The target is a mobile element protein from Pseudomonadota, possibly a single domain of it.

Target sequence: MDNATLIGIDLGKHTFHLHGQDSKGKAVFRKKLSRKQLIEFFSIFHACTIVMEACAGLHYMARKLATFGHMVNLISPQFVRPFVK

Starting nanobody, numbered sequentially along the chain: EVQLVESGGGLVQAGESLRLSCAASGSIPSFNLAGWYRQPPGKQREGVAAIDSDDDTAYAESVKGRFAISKANAKNTVYLQMNSLRPEDTAVYYCKVVRDGITYWGQGTQVTVSS

Predicted structure:
């Protein structure tokens, strides 16, 4: 977990699905988090790159995570799918 | 530029308490996030506790119920109250703040917990 440098986040029905990769692109963890748990996770996690779906409900969250020092990129859902699978 | 100075570390016995302080040269209300990390001997630095601009807090699972983070805006200081200390809490503790997307680190303060 602590060696993840890239974390993909997609929106499930009631949760956020996190998929962490190391610098070589190797999957190192998966988590399902509530909105509150997502904020808590990234408030103590080391600065990393976050990739999120570009959808209407996620702009606030992306801004908040960026204020914690993470680099947050919003991309189309099509490009996020590999992190889910 | 933000400068951070940690204090309050030391040698204590298991079960005792310590309070760490992190004095900041910048205004605490201007920080998006403040927190504490620790580096145990021979291990990677790990997050311990954080407090954001909305005063929402988060804790590593290993310290929940024992540690409490707080801030005193008038003193430009962030605190970590550490209760019921254990030998595995032995580490160098670092203060971190984030302002305008920039992360600042303190120099670290040693906490040693003997059994």
């Amino acid at each position: 977990m602590d060696n993840a440098t890239l974390i993909g986040i997609d929106l499930g029905k009631h949760t956020f699905h996190l998929h962490g990769q190391d610098s070589k692109g190797k999957a190192v963890f998966r988590k399902k988090l509530s909105r509150k748990q997502l904020i808590e996770f990234f408030s103590i996690f080391h600065a990393c790159t976050i990739v999120m779906e570009a959808c209407a409900g996620l702009h606030y969250m992306a801004r908040k995570l960026a204020t914690f020092g993470h680099m947050v990129n919003l991309i189309s859902p099509q490009f996020v799918r590999p992190f889910v699978k | 530029e933000v400068q951070l100075v940690e204090s309050g570390g030391g040698l204590v016995q298991a079960g005792e308490s310590l309070r760490l302080s992190c004095a900041a040269s910048g205004s605490i209300p201007s920080f998006n996030l403040a927190g504490w990390y620790r580096q145990p001997p021979g291990k990677q630095r790990e997050g311990v506790a954080a407090i954001d601009s909305d005063d929402d807090t988060a804790y590593a699972e290993s310290v929940k119920g024992r540690f409490a983070i707080s801030k005193a805006n008038a003193k430009n200081t962030v605190y970590l109250q550490m209760n019921s200390l254990r030998p595995e809490d032995t580490a160098v503790y670092y203060c971190k703040v984030v302002r305008d997307g920039i992360t600042y680190w303190g120099q670290g303060t040693q906490v040693t917990v003997s059994s």

Every structure and effect described here comes from a computer prediction of the interface, and none is measured.

The first trial is N32R+T57I. In the nanobody, N32 of CDR1 rests against target T67, while T57 of CDR2 only grazes target E40. Predicted affinity decreases, so the starting design remains the template. The variant has no reliable docked structure, leaving it unclear which replacement is responsible.

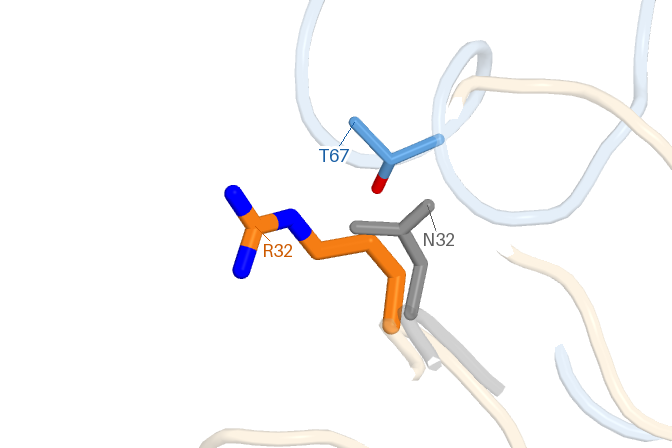
N32R beside target T67, with the old side chain in gray, the new one in orange and target residues in blue. Throughout, dashed lines are the polar contacts of just the one model drawn; the text counts only contacts that most of the models share.

N32T+V98M changes the neighbor of target T67 again, along with the CDR3 valine that lies against target F68. The pair underperforms in silico and is dropped. Its placement on the target is uncertain. Methionine might be too long for the valine's space, but the threonine could equally be responsible.

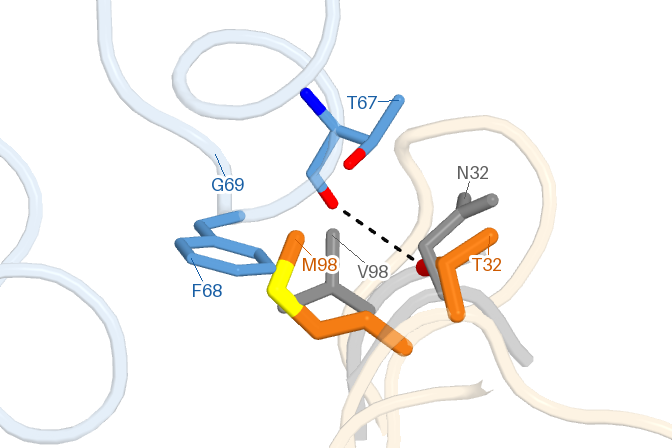
V98M and N32T with target T67, F68 and G69.

Next comes L33V+D52L. Nanobody L33 contacts target S43 and F68, while D52 forms a salt bridge with target K64 and also touches F68. Predicted affinity decreases sharply, and the template stands. No dependable complex emerges, though the chemistry suggests two costs: valine has less reach than leucine, and leucine cannot pair with a lysine's charge.

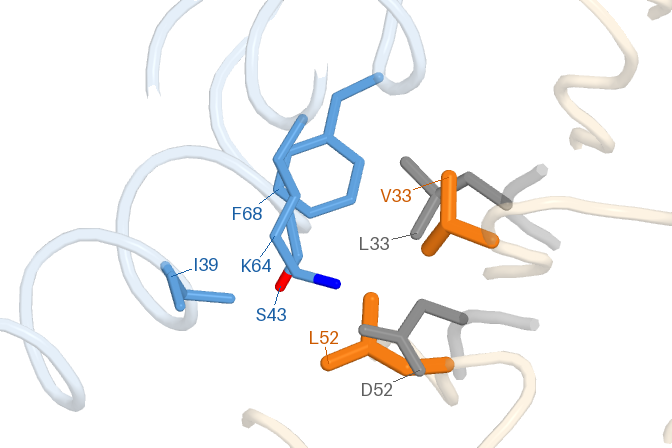
D52L and L33V with target I39, S43, K64 and F68.

Y59F+V98T alters a CDR2 tyrosine that skims target I44 and the valine against target F68. Predicted affinity is essentially unchanged, and neither replacement is kept. Both contacts persist. Threonine has nearly the shape of valine, which probably lets it fill the same space.

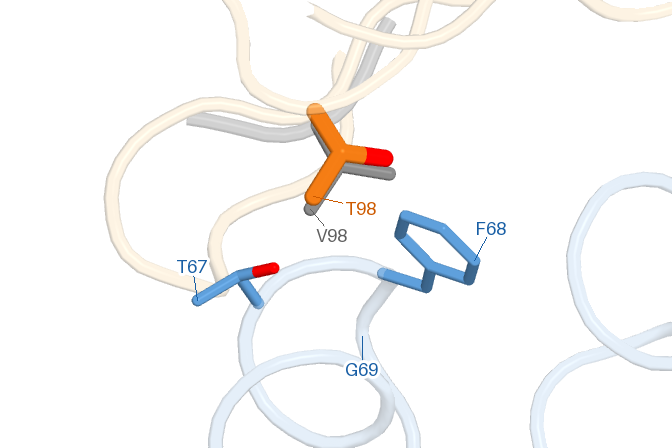
V98T with target T67, F68 and G69.

T103I replaces a CDR3 threonine that has no consistent contact with the target. It is predicted to strengthen binding and enters the template. I103 now lies against target G69. Glycine has no side chain, so a larger nonpolar group can plausibly settle close to the backbone of this loop.

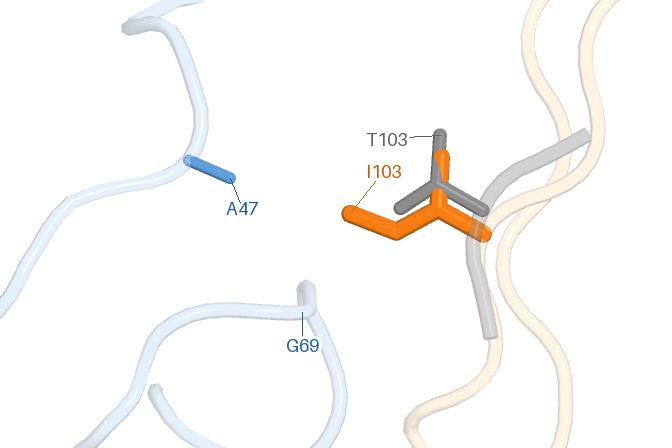
T103I with target A47 and G69.

N32D+T57S returns to the positions beside target T67 and E40. The variant performs on a par with the template in silico and is set aside. D32 still meets T67, and S57 still only brushes E40, as might be expected from such small changes in size.

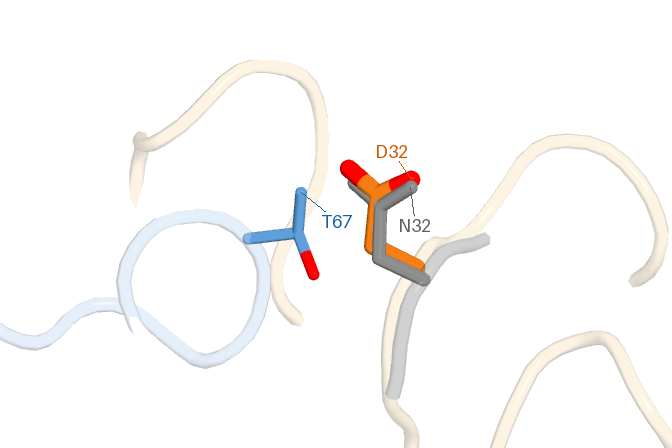
N32D with target T67.

In L33Y+D56W, the leucine touches target S43 and F68, whereas the CDR2 aspartate has no regular partner. Predicted affinity increases, and both replacements are carried forward. Y33 retains the leucine's contacts and adds a hydrogen bond to the S43 backbone, while W56 spreads over target I39, E40 and S43. The aromatic rings probably help by covering more helical surface, although their separate contributions are unknown.

The surroundings shift too. Nanobody K96 gains a hydrogen bond to the target F68 backbone, V98 reaches target G69, and Y37 trades a hydrogen bond to the target I44 backbone for packing against that residue. Nanobody N32 and D52 lose touch with target T67 and F68, respectively.

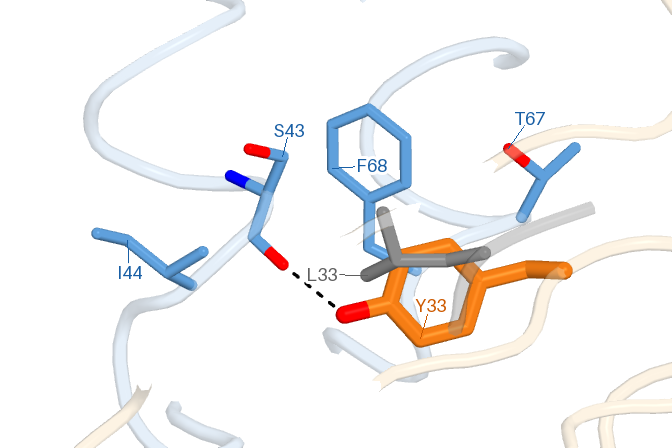
L33Y with target S43, I44, T67 and F68.

T57I+A58H changes adjacent CDR2 residues: T57 now makes no lasting contact, and A58 sits against target E40. The pair outperforms the template in silico and becomes part of it. H58 spans target E40 and I44, and framework R45 gains packing and a backbone hydrogen bond with target H46. Since I57 stays clear of the target, histidine's greater reach is the likelier explanation, but it is not tested alone.

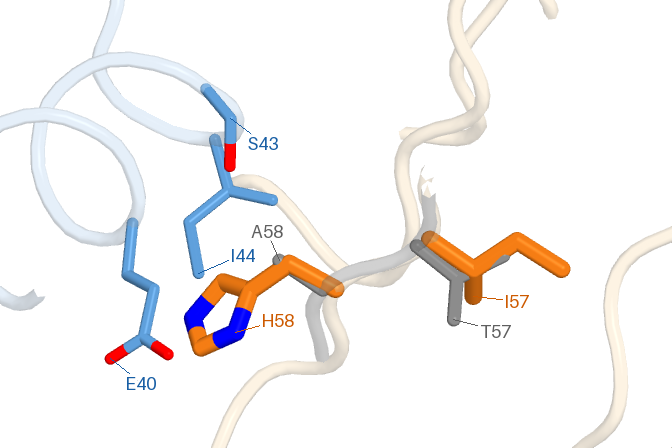
A58H and T57I with target E40, S43 and I44.

Y59P replaces the tyrosine at the fringe of target I44. It is predicted to weaken binding and is discarded. P59 still grazes I44, but nanobody W56 loses its contacts with target I39, E40 and S43. Gains elsewhere, including a salt bridge from nanobody D54 to target K64, do not compensate. Phenylalanine was tolerated here, so proline's constrained backbone or the missing ring may disturb CDR2.

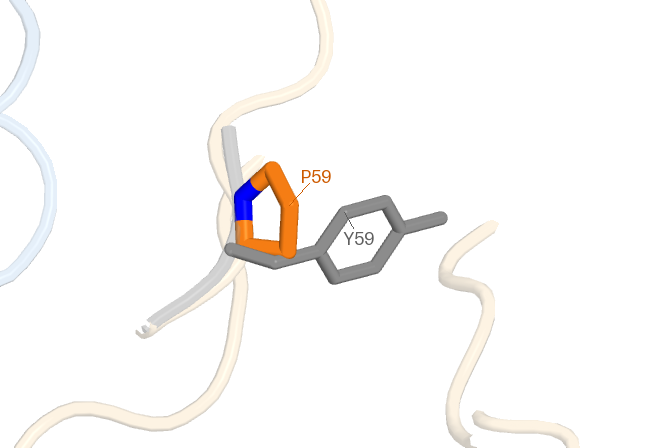
Y59P, with no target residue near enough to be drawn.

D52G removes the side chain that pairs with target K64. Predicted affinity decreases, so the template keeps D52. Glycine makes no stable contact, and no other contact changes. The lost salt bridge is the simplest explanation, though extra loop flexibility may contribute.

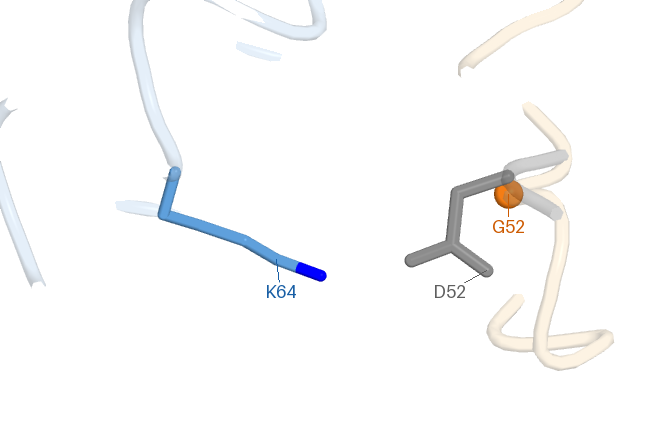
D52G with target K64.

N32H acts on the asparagine that again lies against target T67 in the current template. Predicted affinity holds level, and the replacement is not adopted. H32 makes only glancing contact with T67, suggesting that close packing here matters little.

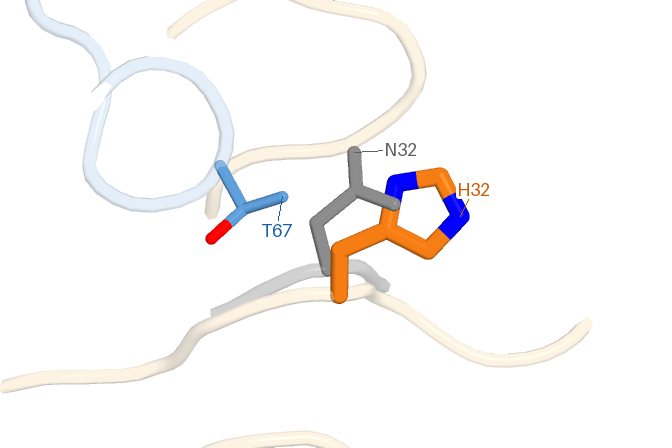
N32H with target T67.

V98E+I103L changes both CDR3 residues that rest on target G69. This variant underperforms badly in silico and is left behind. L103 keeps its contact, but E98 shifts to target T67. Nanobody Y33 stops packing against target S43 and Y37 loses its hydrogen bond to the target F45 backbone, although H58 gains one to the target E40 backbone. A charge may be poorly accommodated beside this uncharged loop, but the leucine's different shape could also count.

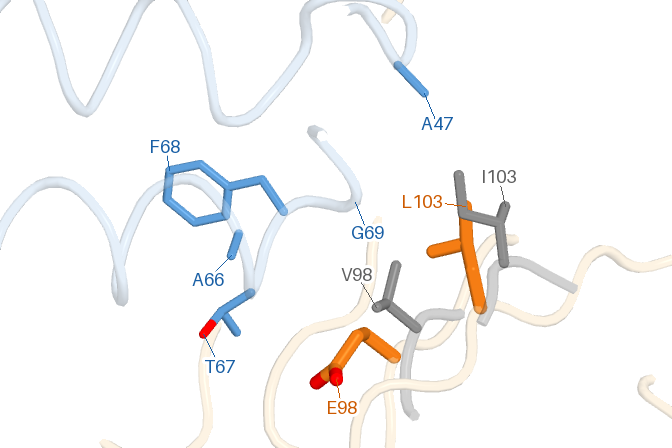
V98E and I103L with target A47, A66, T67, F68 and G69.

A50P+I103V involves the small CDR2 residue against target S43 and the isoleucine on target G69. A large decrease in predicted affinity follows, and the template is retained. P50 touches target S43 and I44, V103 stays on G69, and nanobody Q44 reaches target D2, but framework R45 loses its hold on target H46. Proline may distort its strand enough to shift the framework, though the shorter valine may share the blame.

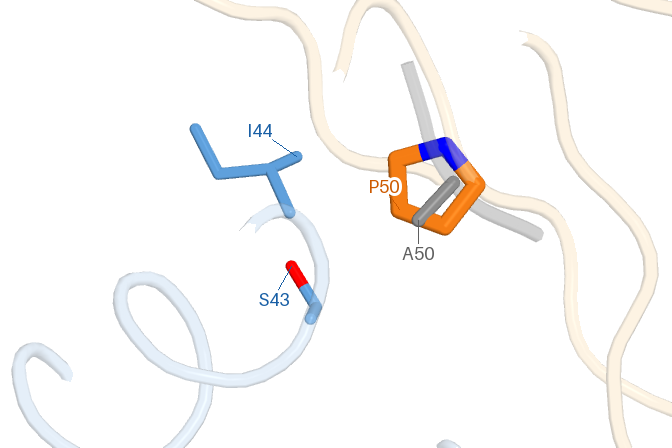
A50P with target S43 and I44.

In Y33N+V98Q, the tyrosine being replaced packs against target S43 and F68 and hydrogen bonds to the S43 backbone, while the valine meets target G69. The combination is predicted to weaken binding greatly and is not kept. No trustworthy binding arrangement is found. Exchanging a ring and a nonpolar group for polar amides plausibly removes much of the packing.

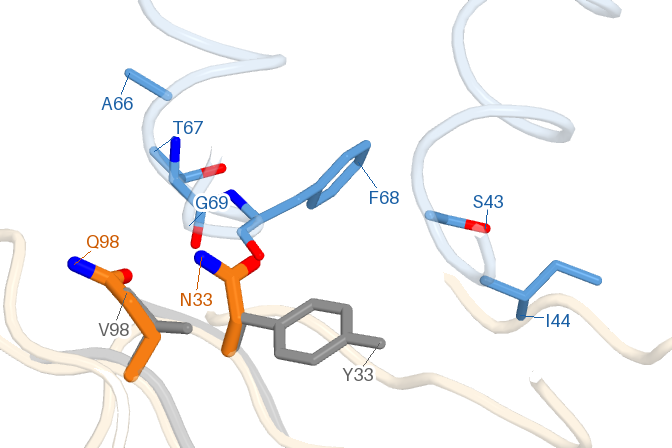
Y33N and V98Q, overlaid on the template's pose, with target S43, I44, A66, T67, F68 and G69.

D52H+W56H replaces the partner of target K64 and the tryptophan covering target I39, E40 and S43. Predicted affinity decreases steeply, leaving the template as it is. H52 hydrogen bonds to S43 and lies against it and target F68, while nanobody D54 takes over the salt bridge. However, H56 has no persistent contact, and H58 moves from target I44 to S43. The new interactions apparently cannot make up for those lost.

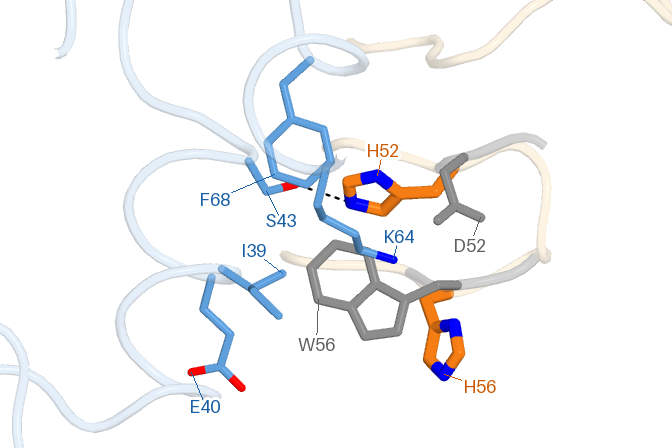
W56H and D52H with target I39, E40, S43, K64 and F68.

Y33L+W56D restores the starting residues at two positions that cover target I39, E40, S43 and F68. The reversion heavily underperforms in silico, so both aromatics stay. L33 still touches S43 and F68 but cannot make tyrosine's hydrogen bond, and D56 disengages. Nanobody R45 and K96 also lose their links to target H46 and F68, despite gains at nanobody Y37 and D54. The aromatic pair thus seems to support contacts beyond its own.

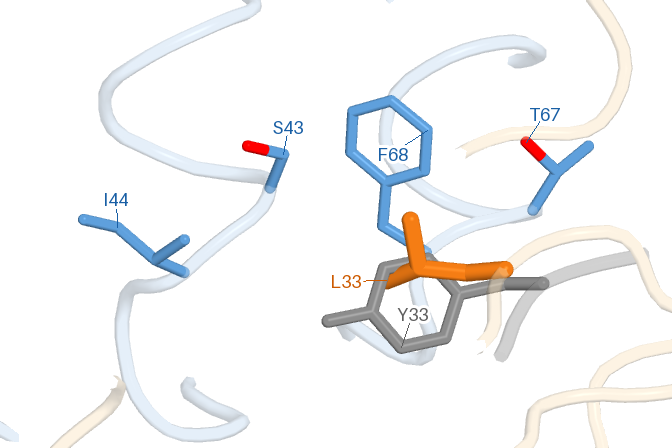
Y33L with target S43, I44, T67 and F68.

A50L+D52T changes the alanine against target S43 and the aspartate paired with target K64. It is predicted to weaken binding substantially and is dropped. The complex is too uncertain to show contacts, but leucine may crowd S43, and threonine lacks the charge for a salt bridge.

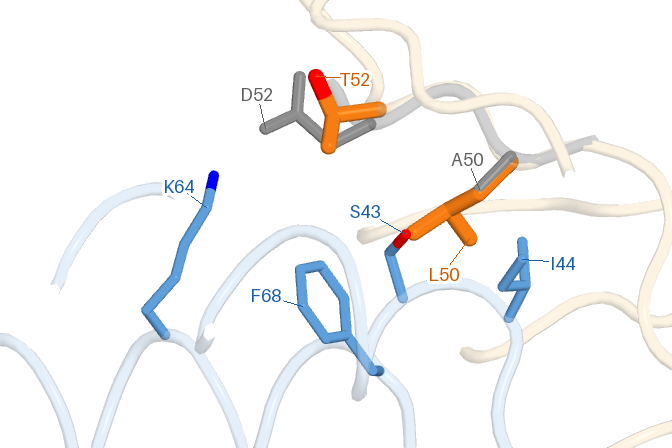
A50L and D52T, overlaid on the template's pose, with target S43, I44, K64 and F68.

The best design overall carries L33Y+D56W+T57I+A58H+T103I. It far outperforms the starting nanobody in silico, and its interface is predicted with confidence.

Final sequence: EVQLVESGGGLVQAGESLRLSCAASGSIPSFNYAGWYRQPPGKQREGVAAIDSDDWIHYAESVKGRFAISKANAKNTVYLQMNSLRPEDTAVYYCKVVRDGIIYWGQGTQVTVSS

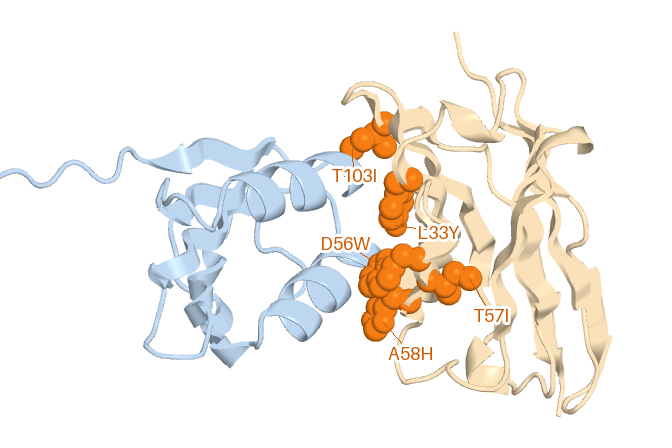
The final complex, with the target in pale blue, the nanobody in pale orange and side chains that differ from the start as orange spheres.

For this target, the predictions favor broad aromatic coverage of the helical patch formed by I39, E40, S43 and I44. The nanobody supplies it through Y33, W56 and H58, with Y33 also reaching target F68 and a small A50 fitting against S43. They favor an acidic residue at nanobody position 52 opposite target K64. Target G69 appears to suit isoleucine at nanobody position 103 and a compact, uncharged side chain at 98. Nanobody Y37, R45, G47 and K96 complete the interface with hydrogen bonds to target F45, H46, I44 and F68, respectively.

Nanobody positions 32 and 57 look more tolerant. The predictions disfavor glycine at 52 and proline at 59, each tested alone. With less certainty, because the replacements came in pairs, they also argue against shrinking the aromatics at 33 and 56, putting proline or leucine at 50, and placing a long or charged side chain at 98.